The target was a putative bacterial pterin-4-alpha-carbinolamine dehydratase.

Target sequence: MQCNLASKECIPCKGDVPPLAEKELADLLENLGNSWEVAEGKKLTKEYKFGNFREALAFTNRVGELAESQGHHPEIHLAWGRVKLVIRTHKIDGLTESDFILAAKADQLPR

Starting minibinder sequence: MDFYELFTDEQLDKLEEVLAEDGDGELTFGPDSEEFAEAYADKLSDELREWFEENKGKFKNDWQYAQFFELAYVLANS

The predicted pose of the binder on its target:
Amino acid sequence: MQCNLASKECIPCKGDVPPLAEKELADLLENLGNSWEVAEGKKLTKEYKFGNFREALAFTNRVGELAESQGHHPEIHLAWGRVKLVIRTHKIDGLTESDFILAAKADQLPR
Amino acid sequence: MDFYELFTDEQLDKLEEVLAEDGDGELTFGPDSEEFAEAYADKLSDELREWFEENKGKFKNDWQYAQFFELAYVLANS
């Protein structure tokens, strides 16, 4: 069993973090699971569904608090009954391990 | 306190209506949301702007603050 991604901490991006190689991305995506997808080779995406608007809004708030705690911020797309997260390391226009760590932590948030 | 608790139930119902319109309503929050919120501050009605100034100390962090502004902007233009 690989280590639990959600137990790690995001690394602040100071421009020193290289983008992940293709094999590393594939391994991290496999470890992450939970219906996350890599889009355009540089974005990690997932849509969460909820029974109503207020649940989706509450989840959006929790993601925002998580992002602040980790110093790593996703795009959050809020709509009635759904929240889509788009995670990337903006500075390199691509993916780092921190993107996968944030995704794993988001999966542990209460819905 | 969750930031959306600063809105009344009536305001939250209005947000729900706007975002539910034919299933395509969507609001996006991102790394630039704080800059977005500042750009929109001058575009709020005087009433909503005064409400914001009285309540902004209740936000936990700048990201929650930016989320509030984007929602308030939707309410002001709905």

All structures and binding effects described here were computational predictions, with no experimental measurements behind them.

## Design 1: a strand aromatic

F29→I was predicted to leave binding essentially unchanged. On the binder's strand, F29 had packed against target T60, I76 and L78. The smaller isoleucine gave up that packing but kept the backbone hydrogen bond to I76, while binder T28 gained contact with target E75. The ring therefore seemed dispensable. The starting sequence remained the working design.

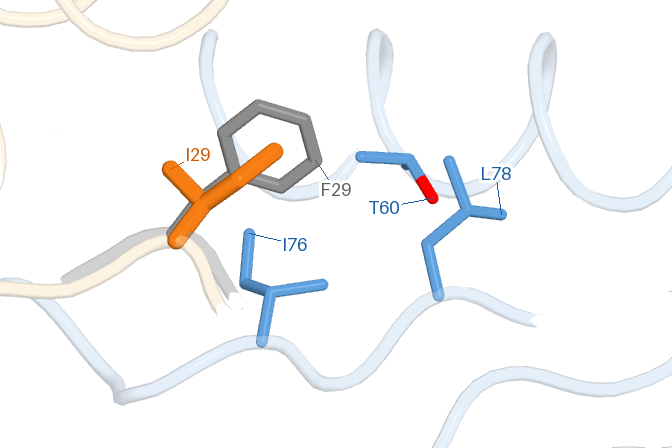
F29→I beside target T60, I76 and L78, with the old side chain in gray, the new one in orange and target residues in blue. The close-ups each come from a single predicted structure, whose polar contacts are dashed; the description keeps to bonds found in a majority of the models.

## Design 2: two helices and two loops

A20→K/G23→P/G30→E/W63→Y was predicted to stabilize the complex. In the binder's fourth helix, tyrosine preserved the tryptophan's packing on target G64, H73 and I76, exchanged E68 for A67, and added a hydrogen bond to the backbone of P74. A ring tipped with a hydroxyl can serve both purposes. K20 lay against target W80, as alanine had, and P23 only grazed target R82. E30 packed on target E75 despite their like charges.

Elsewhere, binder L71 reached target F53 and L57, and binder D2 let go of target N61. No single swap could be credited, and all four entered the working design.

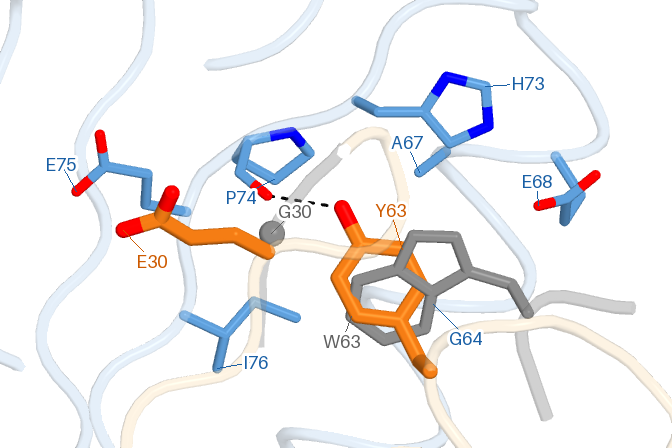
W63→Y and G30→E with target G64, A67, E68, H73, P74, E75 and I76.

## Design 3: the first and fourth helices

L15→V/E16→A/L19→M/Q67→L was expected to give a stronger binder. V15 and A16 stayed on target F53, although A16 surrendered the glutamate's hydrogen bonds to F53 and W80. The flexible M19 spanned both of these aromatic residues, where leucine had reached only F53. At binder position 67, a hydrogen bond to target T60 gave way to packing on L57, T60 and N61. Broader nonpolar contact plausibly outweighed the lost polar bonds. This became the working design.

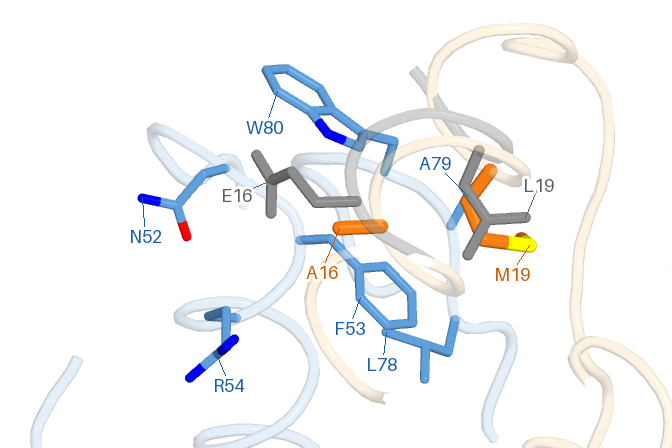
E16→A and L19→M near target F53, R54, L78 and W80.

## Design 4: positions 19, 20, 23 and 67

M19→L/K20→A/P23→G/L67→Q was predicted to destabilize the complex severely. Each swap restored a starting residue. L19 no longer reached target W80, though A20 still did, and G23 lacked the backbone hydrogen bond that proline had by then formed with target R82. Q67 traded its packing along the target helix for a hydrogen bond to T60, and binder L71 slipped off target F53. The original residues evidently served less well as a group, and design 3 was retained.

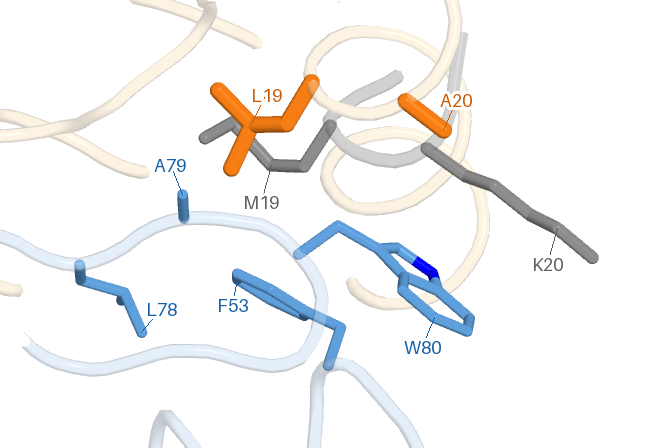
M19→L and K20→A beside target F53, L78, A79 and W80.

## Design 5: positions 12, 27 and 63

With L12→P/L27→M/Y63→F, binding was predicted to diminish. Binder L12 had rested against target R54. Proline, which tends to disrupt helices, made no lasting contact, and the nearby salt bridge from binder D9 to R54 disappeared. F63 had no hydroxyl to offer the backbone of target P74, and it shifted from A67 and H73 toward T60. M27 reproduced leucine's contacts with target L78, so the other two swaps were the likelier causes. None was kept.

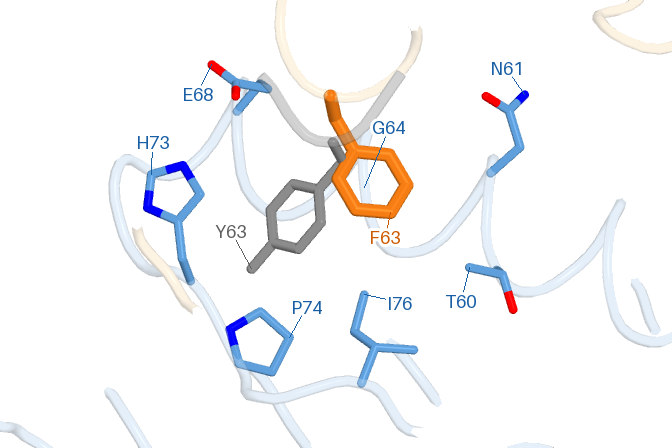
Y63→F among target T60, G64, H73, P74 and I76.

## Design 6: three aromatics and a glutamine

F3→Y/E26→Y/L67→F/L71→Q had no appreciable predicted effect on binding. Binder E26 had formed a hydrogen bond with target H77 and a salt bridge with R82; tyrosine replaced both with packing on H77 and A79. F67 turned from target L57 and N61 toward I76 and L78 while staying on T60. Q71 kept target L57 but lost F53, and position 3 remained peripheral. Gains and losses may have cancelled, and the working design stayed as it was.

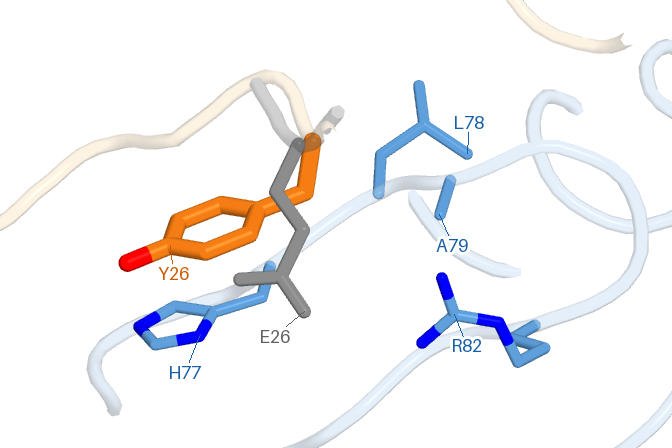
E26→Y beside target H77, L78, A79 and R82.

## Design 7: the strand and position 63

T28→P/F29→M/Y63→Q was expected to bind about as well as the working design. P28 lost threonine's hydrogen bond and packing with target H77, whereas M29 matched every contact of the phenylalanine. Q63 packed only on target H73 but preserved the hydrogen bond to the P74 backbone. Binder P31 also settled against target P74 and E75, perhaps making up for the missing ring. The swaps were not carried forward.

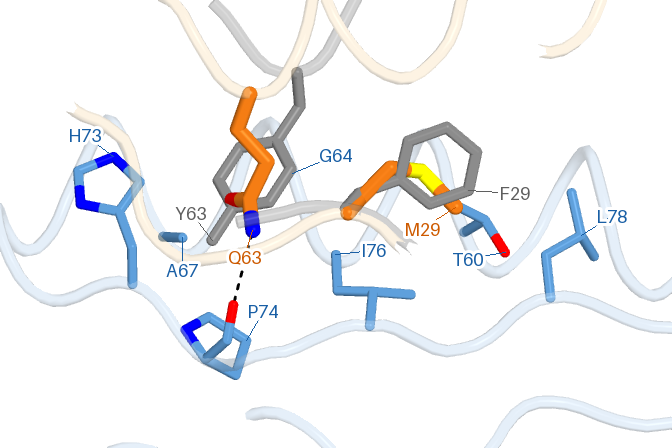
Y63→Q and F29→M with target T60, H73, P74, I76 and L78.

## Design 8: position 29 in a new setting

F29→I, now made on design 3, was predicted to boost binding. Isoleucine again held the backbone hydrogen bond to target I76 and lost T60 and L78, but this time it also packed on I76. Its branched side chain suits a strand, and binder L67 and L27, already packed on T60 and L78, may have made the ring redundant. A swap that had been neutral in design 1 thus joined the working design, showing how much the surroundings could matter.

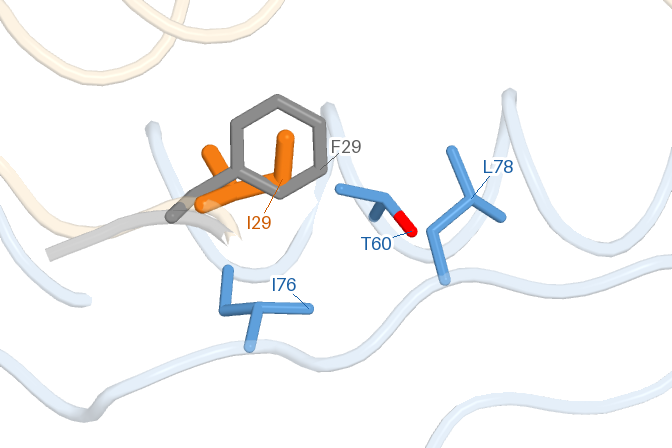
F29→I beside target T60, I76 and L78.

## Design 9: positions 4, 31 and 43

Y4→E/P31→A/K43→G was predicted to stabilize the complex. In the binder's opening loop, E4 kept tyrosine's contact with target L57 and added a salt bridge to R54, an arginine already paired with acidic binder residues. A31 touched target H73 as proline had, position 43 stayed off the interface, and binder Q64 lost its hydrogen bond to target N61. The new charge pair was a plausible, though unisolated, source of the gain. All three swaps were adopted.

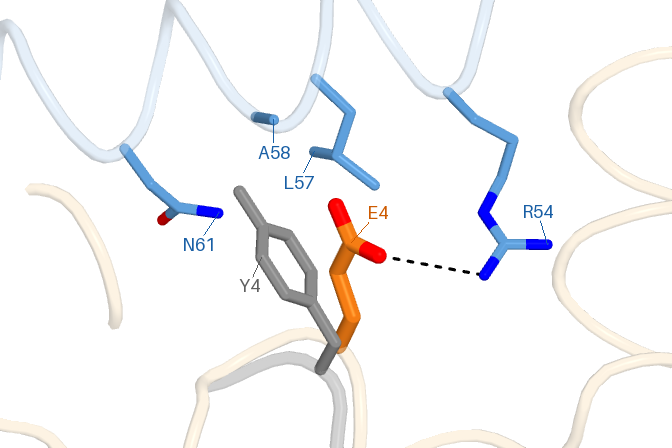
Y4→E near target R54, L57, A58 and N61.

## Design 10: a strand hydroxyl

Predicted binding was effectively unaltered by T28→V. Valine has nearly the shape of threonine and packed on the same target residues, E75 and H77, but could not hydrogen-bond to H77. That bond apparently contributed little, or was offset by binder E26 gaining packing on H77. Design 9 remained the working design.

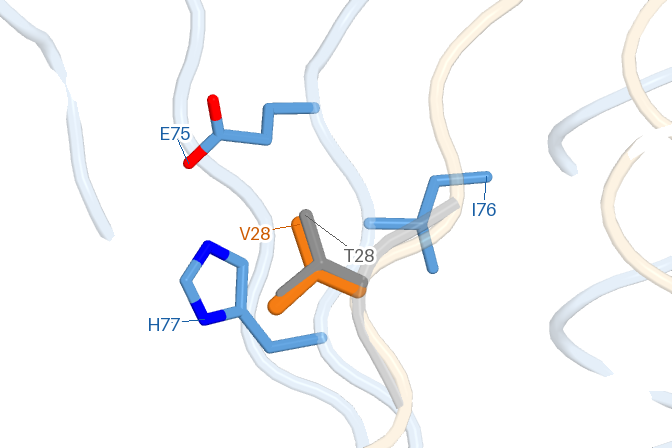
T28→V against target E75, I76 and H77.

## Design 11: three loop sites and position 20

F3→Q/K20→E/A31→L/K60→R was expected to yield a weaker binder. Yet Q3 gained a hydrogen bond to target N61 and packing on L57, and R60 formed a salt bridge with target E65. E20 and L31 kept their predecessors' partners, target W80 and H73, while binder E4 left L57. These contacts did not readily explain the decline, although glutamate may suit the electron-rich tryptophan ring less well than lysine. The set was discarded.

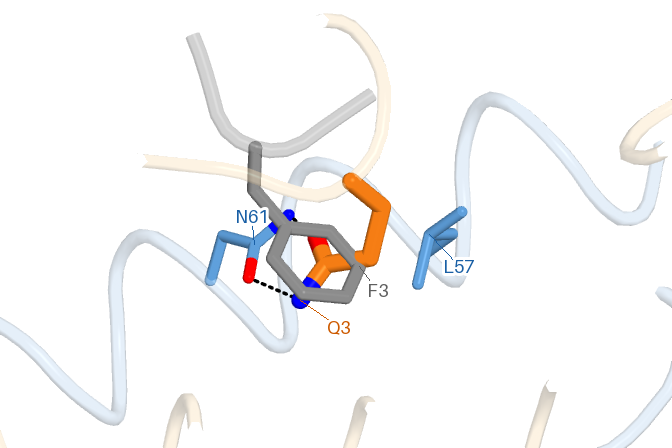
F3→Q beside target L57 and N61.

## Design 12: positions 28, 54 and 76

T28→V/E54→A/A76→S was predicted to boost binding. V28 behaved as before, packing on target E75 and H77 without the hydrogen bond. Binder positions 54 and 76, in the third and fourth helices, made no persistent contact with the target. Because T28→V alone had been neutral on the same background, the gain presumably involved one or both distant swaps, perhaps through the binder's own fold. Binder L67 regained contact with target T60, and E4 left L57. This became the working design.

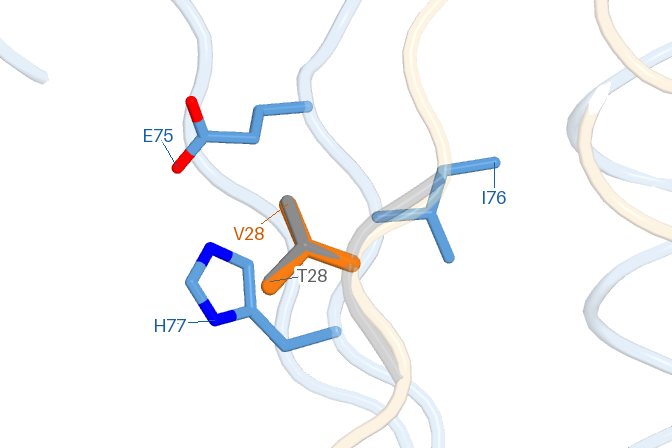
T28→V with target E75, I76 and H77.

## Design 13: positions 20, 23, 30 and 78

K20→Y/P23→G/E30→F/S78→Q was predicted to destabilize the complex. Y20 still packed on target W80, G23 kept the backbone hydrogen bond to target R82, and the binder's last residue stayed clear of the interface. F30 even removed the like-charge pairing with target E75 while maintaining contact. The contacts offered no clear explanation, though replacing a rigid proline with glycine could have loosened the loop. The working design was unchanged.

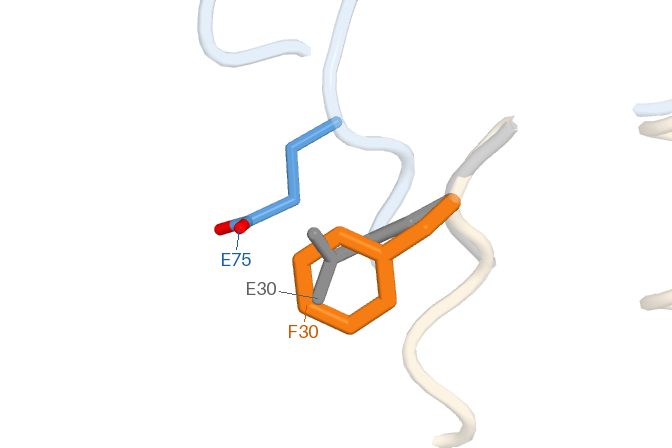
E30→F next to target E75.

## Design 14: positions 13, 20, 27 and 67

D13→E/K20→T/L27→H/L67→H was expected to produce a much weaker binder. The complex could not be modelled reliably, so the new contacts were unknown. Binder D13 had formed a salt bridge with target R54, and K20 had lain on W80. Binder L27 had covered target L78, and L67 had covered L57 and T60. Placing polar histidines at two nonpolar contacts was a reasonable suspect, and none of the swaps was retained.

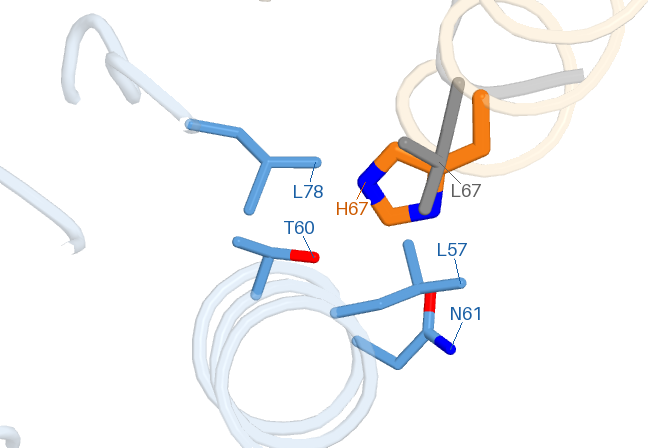
L67→H with target L57, T60, N61 and L78.

## Design 15: the start of the strand and two loops

For F3→Q/E26→G/L27→Y/K60→P, the prediction was sharply diminished binding. Without a side chain, G26 lost the hydrogen bond to target H77 and the salt bridge to R82. Y27 maintained backbone pairing with target L78 but no longer packed on it. Q3 added a hydrogen bond to target N61, while P60 made no steady contact. Unlike tyrosine in design 6, glycine supplied little in return, which may have left the strand poorly anchored. Design 12 stayed in place.

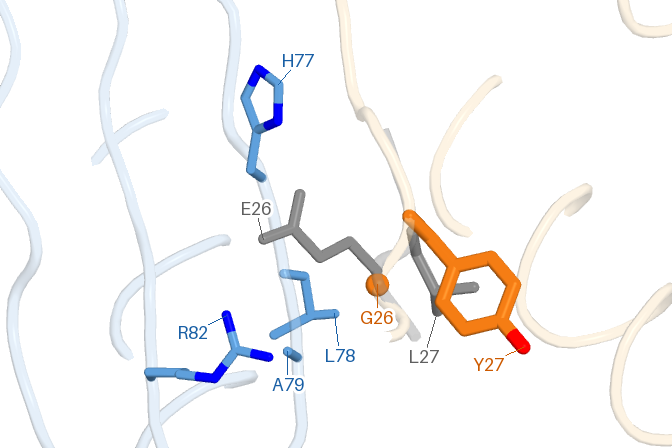
L27→Y and E26→G along target H77, L78, A79 and R82.

## Design 16: positions 20, 61 and 63

K20→P/N61→M/Y63→R was predicted to destabilize the complex greatly. P20 lost target W80 and probably disturbed the first helix, since binder M19 also left W80, D13 lost its salt bridge to target R54, and P23 its bond to R82. R63 kept only target H73 and the P74 hydrogen bond, much as glutamine had in the neutral design 7, which cast more suspicion on the proline. Binder M61 extended its packing from target E68 to G64 and E65, but the set was dropped.

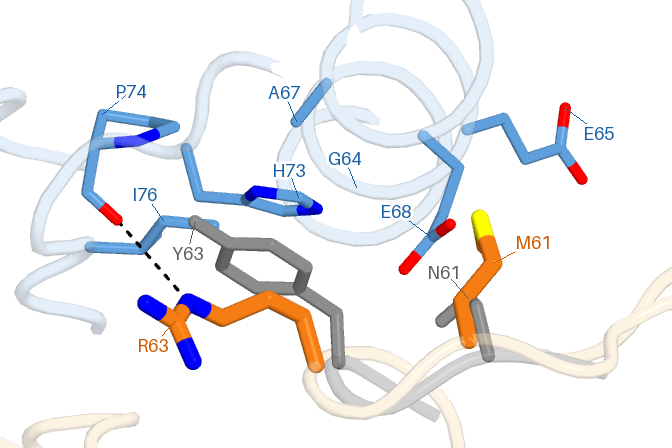
Y63→R and N61→M near target G64, E65, E68, H73, P74 and I76.

## Design 17: charges in the loops

P23→D/G25→E/N61→K was expected to be a far weaker binder. The contacts hardly changed and did not account for this: D23 kept the backbone bond to target R82, E25 only skimmed target L78, A79 and R82, and binder K61 packed on target E68. Proline, glycine and asparagine often support tight turns, so loop geometry may have suffered. These swaps were also left out.

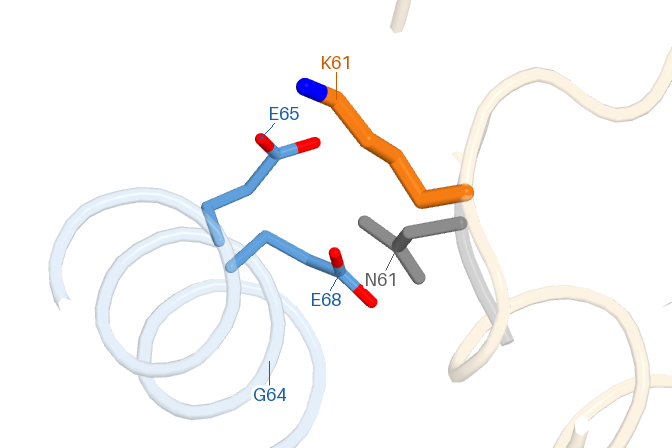
N61→K beside target G64, E65 and E68.

## What the predictions favored

Design 12 was the best overall, with a confidently modelled interface and much stronger predicted binding than the starting sequence.

Final sequence: MDFEELFTDEQLDKVAEVMKEDPDGELVIEADSEEFAEAYADGLSDELREWFEANKGKFKNDYQYALFFELAYVLSNS

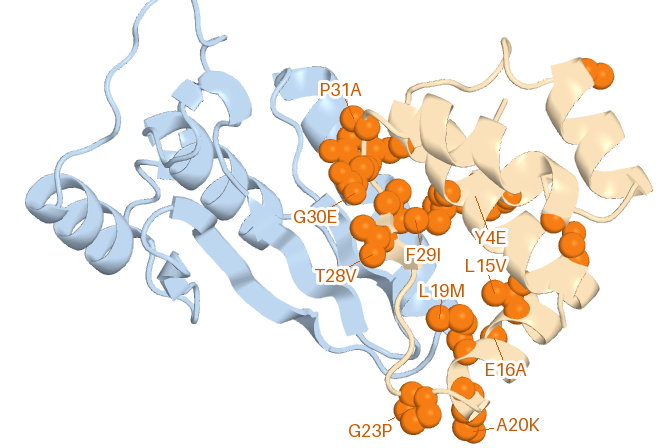
The whole final complex, with the target in pale blue, the binder in pale orange and side chains that differ from the start as orange spheres.

The predictions favored nonpolar cover for target F53, L57, T60 and W80, supplied by binder V15, A16, M19, L67 and L71, with K20 lying along W80. Acidic D9 and D13 answered target R54. The binder's strand paired with target L78 and I76 through L27 and I29, with leucine preferred at 27 and a compact, branched residue sufficient at 29. Beside them, E26 engaged target H77 and R82, while position 28 needed no hydroxyl. Y63 combined packing around target G64, A67, H73 and I76 with a hydrogen bond to the P74 backbone.

The predictions argued against proline within the first helix, polar residues at 27 or 67, stripping the side chain from 26, and replacing K20, P23 or the binder's other turn residues, although these lessons all came from grouped swaps. Added hydrogen bonds and salt bridges did not reliably improve predicted binding. The favored binder kept its nonpolar contacts, its strand pairing and the residues likely to hold them in place.